# Designing a minibinder for a Clostridium sugar-binding domain-containing protein

Target sequence: MVKPVFDAYEKLDIIIMGIGQITEDSSLRKCGISNEEILNANKNGAKTIVLGSLIDKEGKEILQDKTEIFLGAKVKHMEKCPCVIAVAEGMRKIESIHYALKGEFIDIFCTNLETAKALIKLR

Starting binder sequence: GFEAFMKFMEKAMKEVQNGLFDDGGPVPLPVKDEPLSKKILKAAKNFPKKDKNELAKELKKMKEEDEFSDFEIILVKDPNLVIFRRKR

Modelled complex:
Amino acid sequence: MVKPVFDAYEKLDIIIMGIGQITEDSSLRKCGISNEEILNANKNGAKTIVLGSLIDKEGKEILQDKTEIFLGAKVKHMEKCPCVIAVAEGMRKIESIHYALKGEFIDIFCTNLETAKALIKLR
Amino acid sequence: GFEAFMKFMEKAMKEVQNGLFDDGGPVPLPVKDEPLSKKILKAAKNFPKKDKNELAKELKKMKEEDEFSDFEIILVKDPNLVIFRRKR
Repeated sequence: MVKPVFDAYEKLDIIIMGIGQITEDSSLRKCGISNEEILNANKNGAKTIVLGSLIDKEGKEILQDKTEIFLGAKVKHMEKCPCVIAVAEGMRKIESIHYALKGEFIDIFCTNLETAKALIKLR
Repeated sequence: GFEAFMKFMEKAMKEVQNGLFDDGGPVPLPVKDEPLSKKILKAAKNFPKKDKNELAKELKKMKEEDEFSDFEIILVKDPNLVIFRRKR
């Protein structure tokens, strides 16, 4: 994944993406992101990542000026898309999912029954 | 339309179950099939709200007592697919 996809996402009628964790054990490390970069994201309040955008506990994008760390669509570009669908499951992801869904840019969320029950109870 | 959307989402959830998209990355659409993308969008906007599934009734009861109120449950296909839609 080499080039930013900002222009492509602005033209799509639908976006479907996962929801990521920001931990040392996360798949972000497999993408070549260093532990120091992960720790810095956490220090700045990142709770989850969606299409390369870091999201805080209020569901707001943060560190958007540091795009070279996480190349991705900005939240305002996702808000222009008429249908944004997130897919995720797993008890390890409950908090990441919770904070991503606080953002008003996700229209549809797809998951499994176990995760759905846990998210409802978390509230 | 609706059947194609369901089949696509079931496949996507199986890939998620296998660990794909754990980094928050994009789920590939069959982008060369632009009519399918439009069918998915139309189906997502027009989900039937009629739900007679016992698990869907259980989830609706739990959700009505909870602060996850920005979303409505529009499908439960036990146990592998539950779909929420933002009420806006």

All structures and mutation effects here come from computational prediction, not measurement.

## Candidate 1

Problem: What does D22A+A44Y do to the starting binder?

Solution: It is predicted to diminish binding. Binder Tyr44 adds packing against target Cys83, Asp107 and Ile108, but loop residue 22 gives up its salt bridges to target Arg92 and Lys93. The lost charge may outweigh the packing.

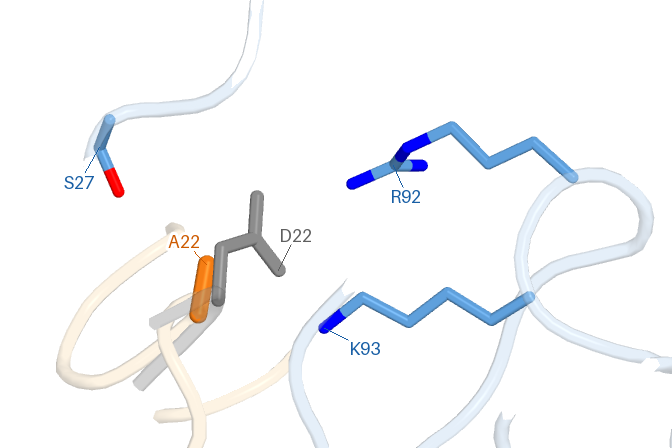
D22A near target Ser27, Arg92 and Lys93, with the old side chain gray, the new orange and target residues blue. Throughout, dashed lines are the polar contacts of just the one model drawn; a bond that most other predictions lack is treated as absent in the text.

## Candidate 2

Problem: How does V16T+R85F compare with the start?

Solution: Predicted binding is weaker. In the binder's first helix, the more polar Thr16 loses target Val87, while Phe85 merely keeps arginine's contact with target Ile108. Either could be responsible.

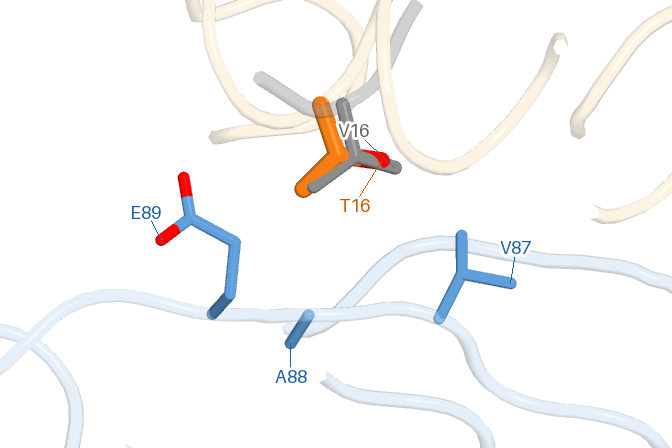
V16T beside target Val87, Ala88 and Glu89.

## Candidate 3

Problem: What follows from F21G+S37V+A44V?

Solution: The trio is predicted to boost binding and becomes the best design so far. On the binder's second helix, Val37 now reaches target Asp13 and Ile14, and Val44 rests on target Ile108. Loop position 21 makes little contact either way. Added nonpolar packing is a plausible cause, though no mutation can be credited alone.

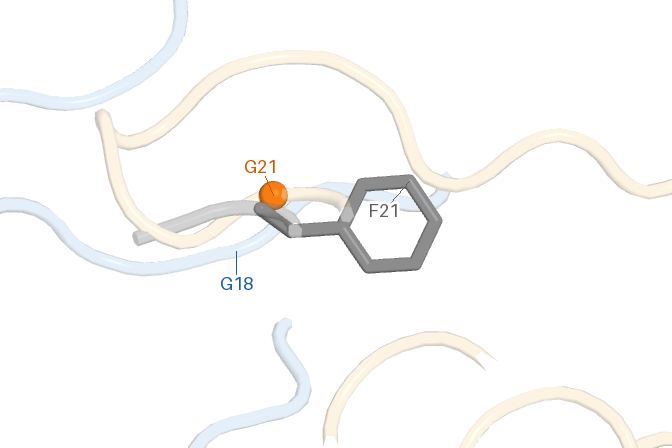
F21G near target Gly18.

## Candidate 4

Problem: Does V44A+E58V+I83L improve on candidate 3?

Solution: No, it is a poorer predicted binder. Ala44 withdraws from target Ile108, Val58 cannot form glutamate's salt bridge with target Lys117, and Leu83 still meets target Cys110. Their separate effects are unresolved here.

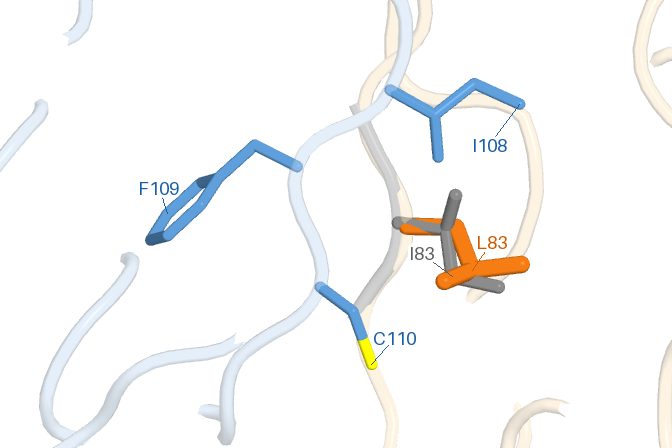
I83L beside target Ile108, Phe109 and Cys110.

## Candidate 5

Problem: How does V27P+L59I+F68H fare?

Solution: Predicted binding is far weaker. Proline lacks an amide hydrogen, and binder residue 27 loses its backbone hydrogen bond to target Ile16. Binder Ile59 also leaves target Leu113 and Lys117, and His68 leaves target Leu101 and Ile120, so several losses may add up.

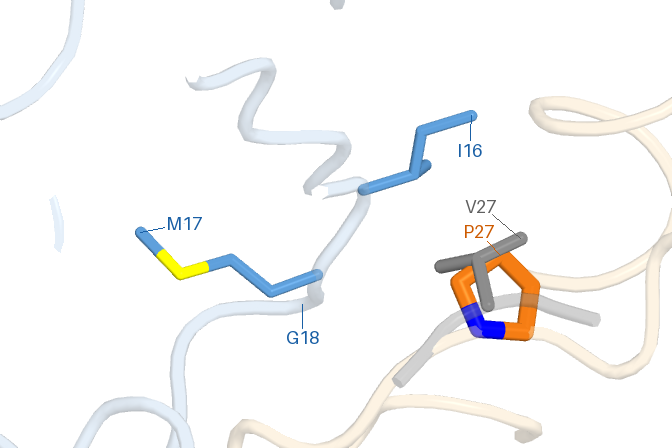
V27P beside target Ile16, Met17 and Gly18.

## Candidate 6

Problem: What does the loop mutation D23G do?

Solution: It is expected to hurt. Binder Asp23 lies against target Ser27, which glycine only grazes. Lost packing or a floppier loop could explain this.

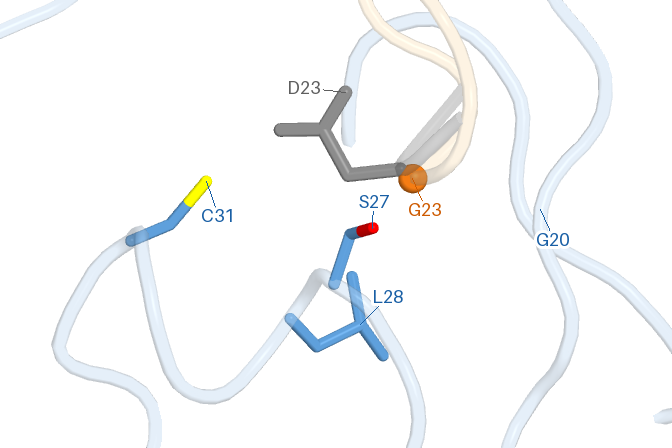
D23G near target Gly20, Ser27, Leu28 and Cys31.

## Candidate 7

Problem: What about D23N+I40V+N80Y?

Solution: Predicted binding weakens. Binder Asn23 gains a backbone hydrogen bond to target Ser27 and packing with Cys31. Val40 retains target Ile14, and position 80 stays peripheral. A few contacts fade elsewhere, but these local changes do not explain the result.

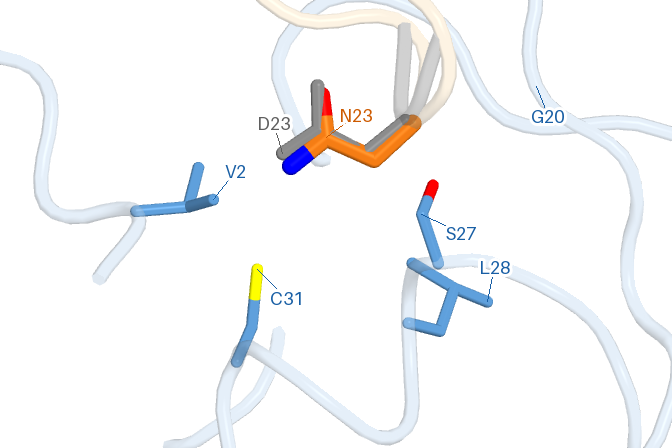
D23N near target Gly20, Ser27, Leu28 and Cys31.

## Candidate 8

Problem: Is G24Y+R86E favorable?

Solution: It is predicted to diminish binding sharply, leaving no reliably placed complex. Binder Gly24 normally bonds to the backbone of target Leu51, where tyrosine may not fit. Binder Arg86 donates hydrogen bonds to the backbone of target Leu101, Gly103 and Ile106. Glutamate's side chain cannot, and might repel target Glu104 and Asp107. Either mutation could suffice.

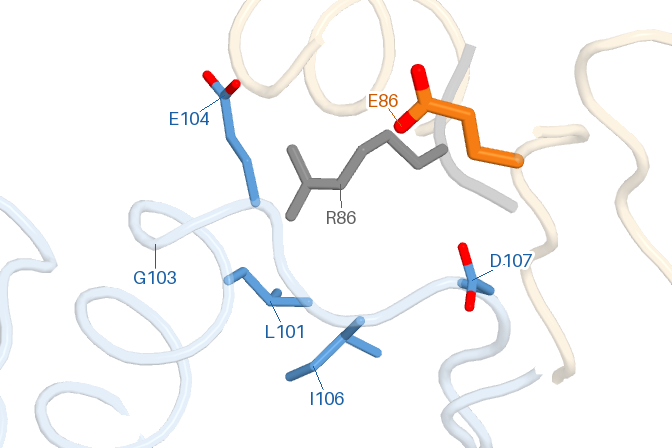
R86E near target Leu101, Gly103, Glu104, Ile106 and Asp107.

## Candidate 9

Problem: What happens with M13R+L41Y, in the binder's first two helices?

Solution: This is a much poorer predicted binder. Arg13 gains a salt bridge to target Glu89 but loses Val87, while Tyr41 trades target Asp13 and Ile14 for Pro82. The ion pair apparently cannot repay the disturbed packing.

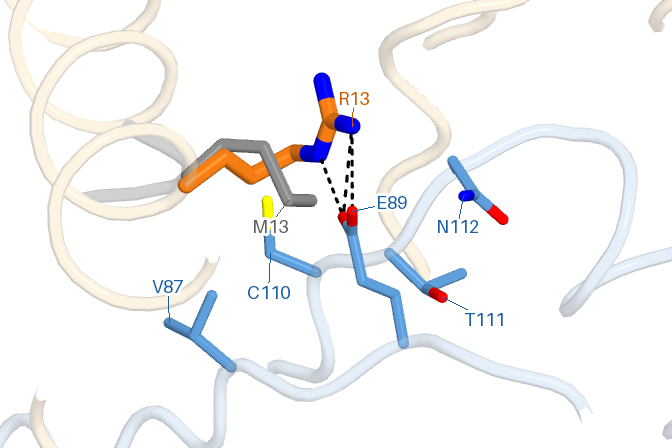
M13R near target Val87, Glu89, Cys110, Thr111 and Asn112.

## Candidate 10

Problem: What does I83L do alone, in the binder's second strand?

Solution: Predicted binding is weaker. Both side chains touch target Cys110, so that contact offers no explanation. Isoleucine's branching near the backbone may suit a strand better.

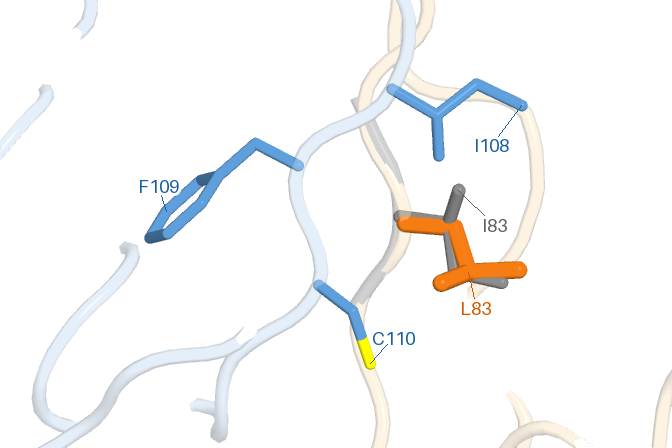
I83L beside target Ile108, Phe109 and Cys110.

## Candidate 11

Problem: How does D23G+K32E+E58I compare with the best design so far?

Solution: It is expected to hurt greatly. Binder residues 23, 32 and 58 lose their hold on target Ser27, Leu12 and Lys117, respectively. The drop exceeds that of D23G alone, suggesting the other mutations contribute.

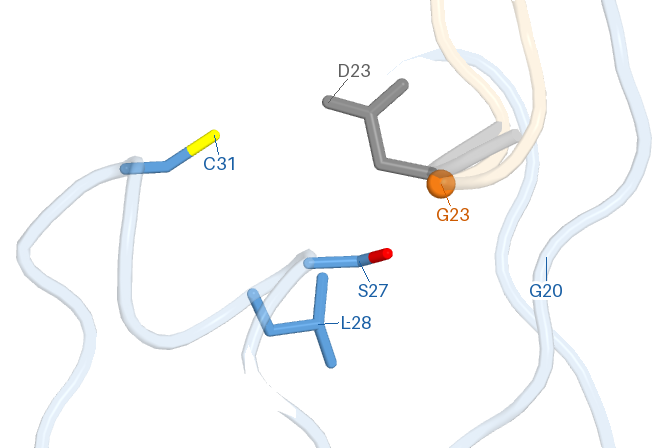
D23G near target Gly20, Ser27, Leu28 and Cys31.

## Candidate 12

Problem: What is the effect of F8R, in the binder's first helix?

Solution: Predicted binding is far weaker. Arginine still touches target Ile16, but replaces a nonpolar ring with a charge. Burying that charge against a hydrophobic strand is probably costly.

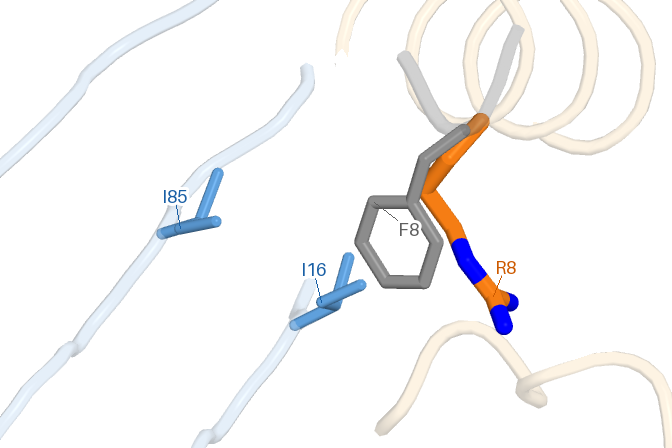
F8R near target Ile16 and Ile85.

## Candidate 13

Problem: Does M9V+E65M help?

Solution: The pair is predicted to diminish binding. The shorter binder Val9 keeps target Cys110 but no longer reaches Ile85. Position 65 hardly engages the target in either form, making lost reach the likelier, though unproven, cause.

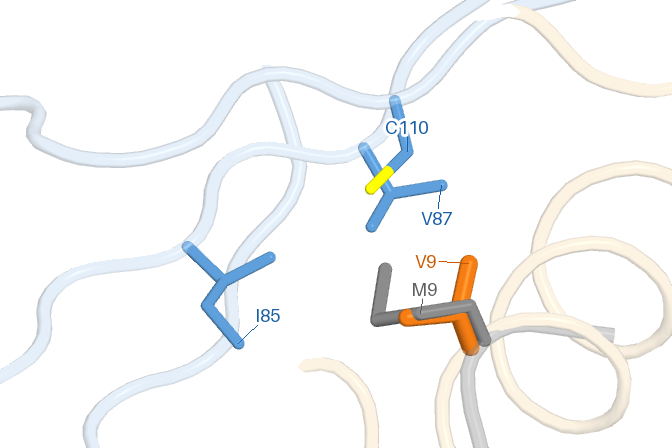
M9V near target Ile85, Val87 and Cys110.

## Candidate 14

Problem: How does D22H+V44L perform?

Solution: It is a far poorer predicted binder. Leu44 adds contact with target Cys83, but His22 forfeits the salt bridges to target Arg92 and Lys93 and a hydrogen bond to Ser27. Like candidate 1, this suggests the acid matters, although both candidates also enlarge residue 44.

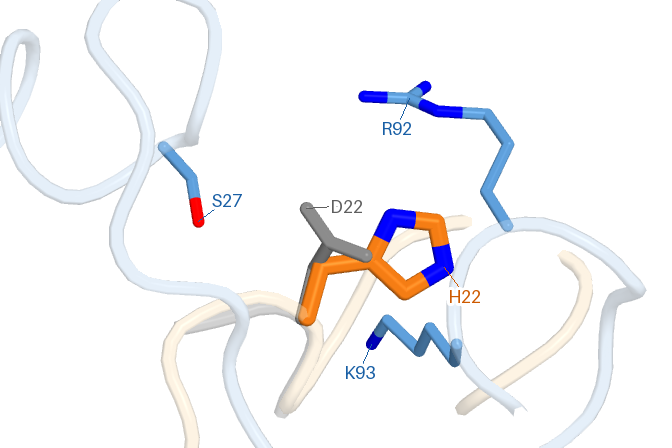
D22H near target Ser27, Arg92 and Lys93.

## Candidate 15

Problem: What does the charge reversal E58R do in the binder's third helix?

Solution: Predicted binding is essentially unchanged, and candidate 3 stays. The salt bridge to target Lys117 disappears, so it seems dispensable and is unlikely to explain candidates 4 and 11.

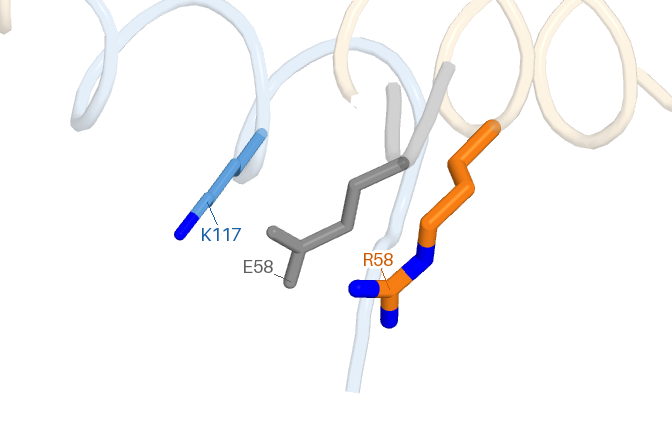
E58R near target Lys117.

## Candidate 16

Problem: What follows from V27S, in the binder's long loop?

Solution: It is expected to hurt severely, and the binder's placement becomes uncertain. Val27 both packs against target Ile16 and Met17 and bonds to the Ile16 backbone. Serine could make that bond, so valine's nonpolar bulk probably matters too.

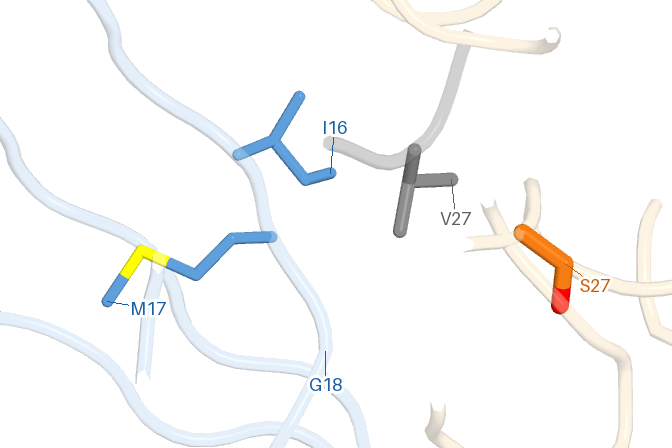
V27S laid onto the earlier design's pose, beside target Ile16, Met17 and Gly18.

## Candidate 17

Problem: How does Q17R+D66S fare?

Solution: Predicted binding is stronger, making this the best design so far. Binder Arg17 adds a salt bridge to target Glu89 while, unlike in candidate 9, binder Met13 is preserved. Uncharged loop residue Ser66 settles against target Ile120. Either mutation may supply the gain.

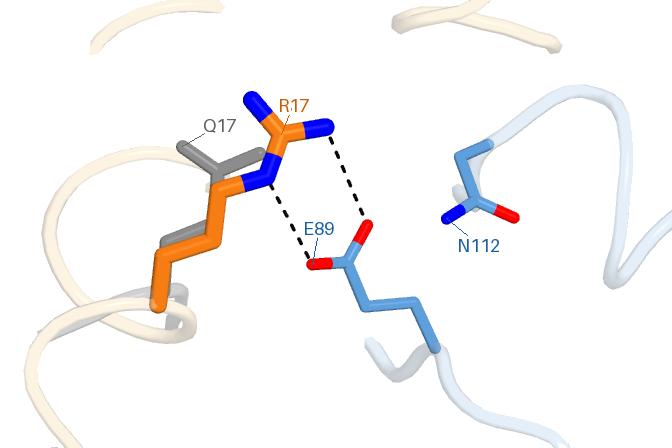
Q17R near target Glu89 and Asn112.

## Candidate 18

Problem: What does the loop mutation F68Y do to candidate 17?

Solution: It is predicted to boost binding and is kept. Binder Tyr68 retains target Leu101, adds Leu119 and hydrogen-bonds to His98. Its ring and hydroxyl seem to suit a nonpolar patch with a polar edge.

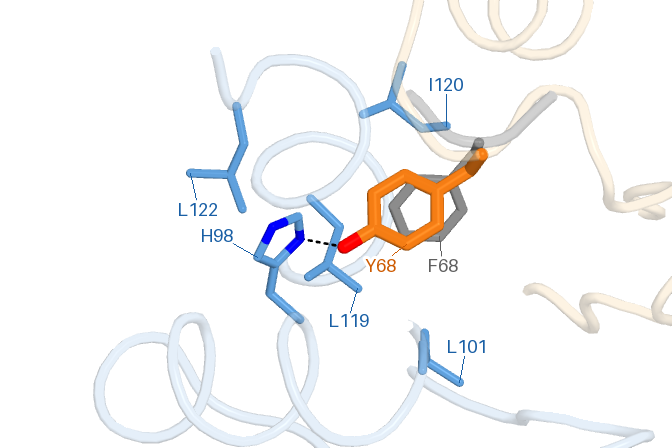
F68Y near target His98, Leu101, Leu119, Ile120 and Leu122.

## What the target wants

Candidate 18, carrying Q17R+F21G+S37V+A44V+D66S+F68Y, is the best overall and a far better predicted binder than the start.

Final binder sequence: GFEAFMKFMEKAMKEVRNGLGDDGGPVPLPVKDEPLVKKILKAVKNFPKKDKNELAKELKKMKEESEYSDFEIILVKDPNLVIFRRKR

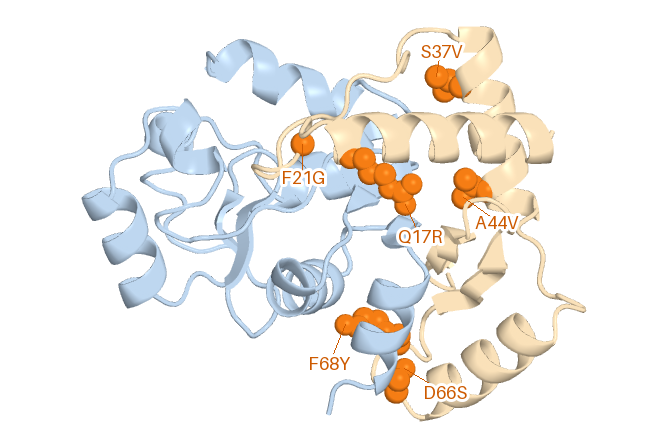
The final complex, with the target pale blue, the binder pale orange and mutated side chains as orange spheres.

The predictions favor a binder that pairs its backbone with the target in two places: binder Gly24, Gly25 and Val27 with target Leu51, Gly18 and Ile16, and binder Val82, Phe84 and Arg86 with target Thr111, Phe109 and Asp107.

Around these, they favor nonpolar side chains: binder Phe8 and Val27 on target Ile16, Met9 and Met13 across target Ile85, Val87 and Cys110, and Ile83 on Cys110. Binder Val37 and Val44 cover target Ile14 and Ile108, though their benefit is seen only in combination.

The favored polar contacts join binder Asp22 to target Lys93, binder Arg17 to target Glu89, binder Arg86 to the target backbone, and binder Tyr68 to target His98. Of these, only Tyr68 is tested alone.

The predictions argue against charged or small polar residues on target Ile16, glycine at binder position 23 and leucine at 83. Less directly, they discourage removing Asp22, replacing Gly24 or Arg86, and trading hydrophobic packing for a salt bridge.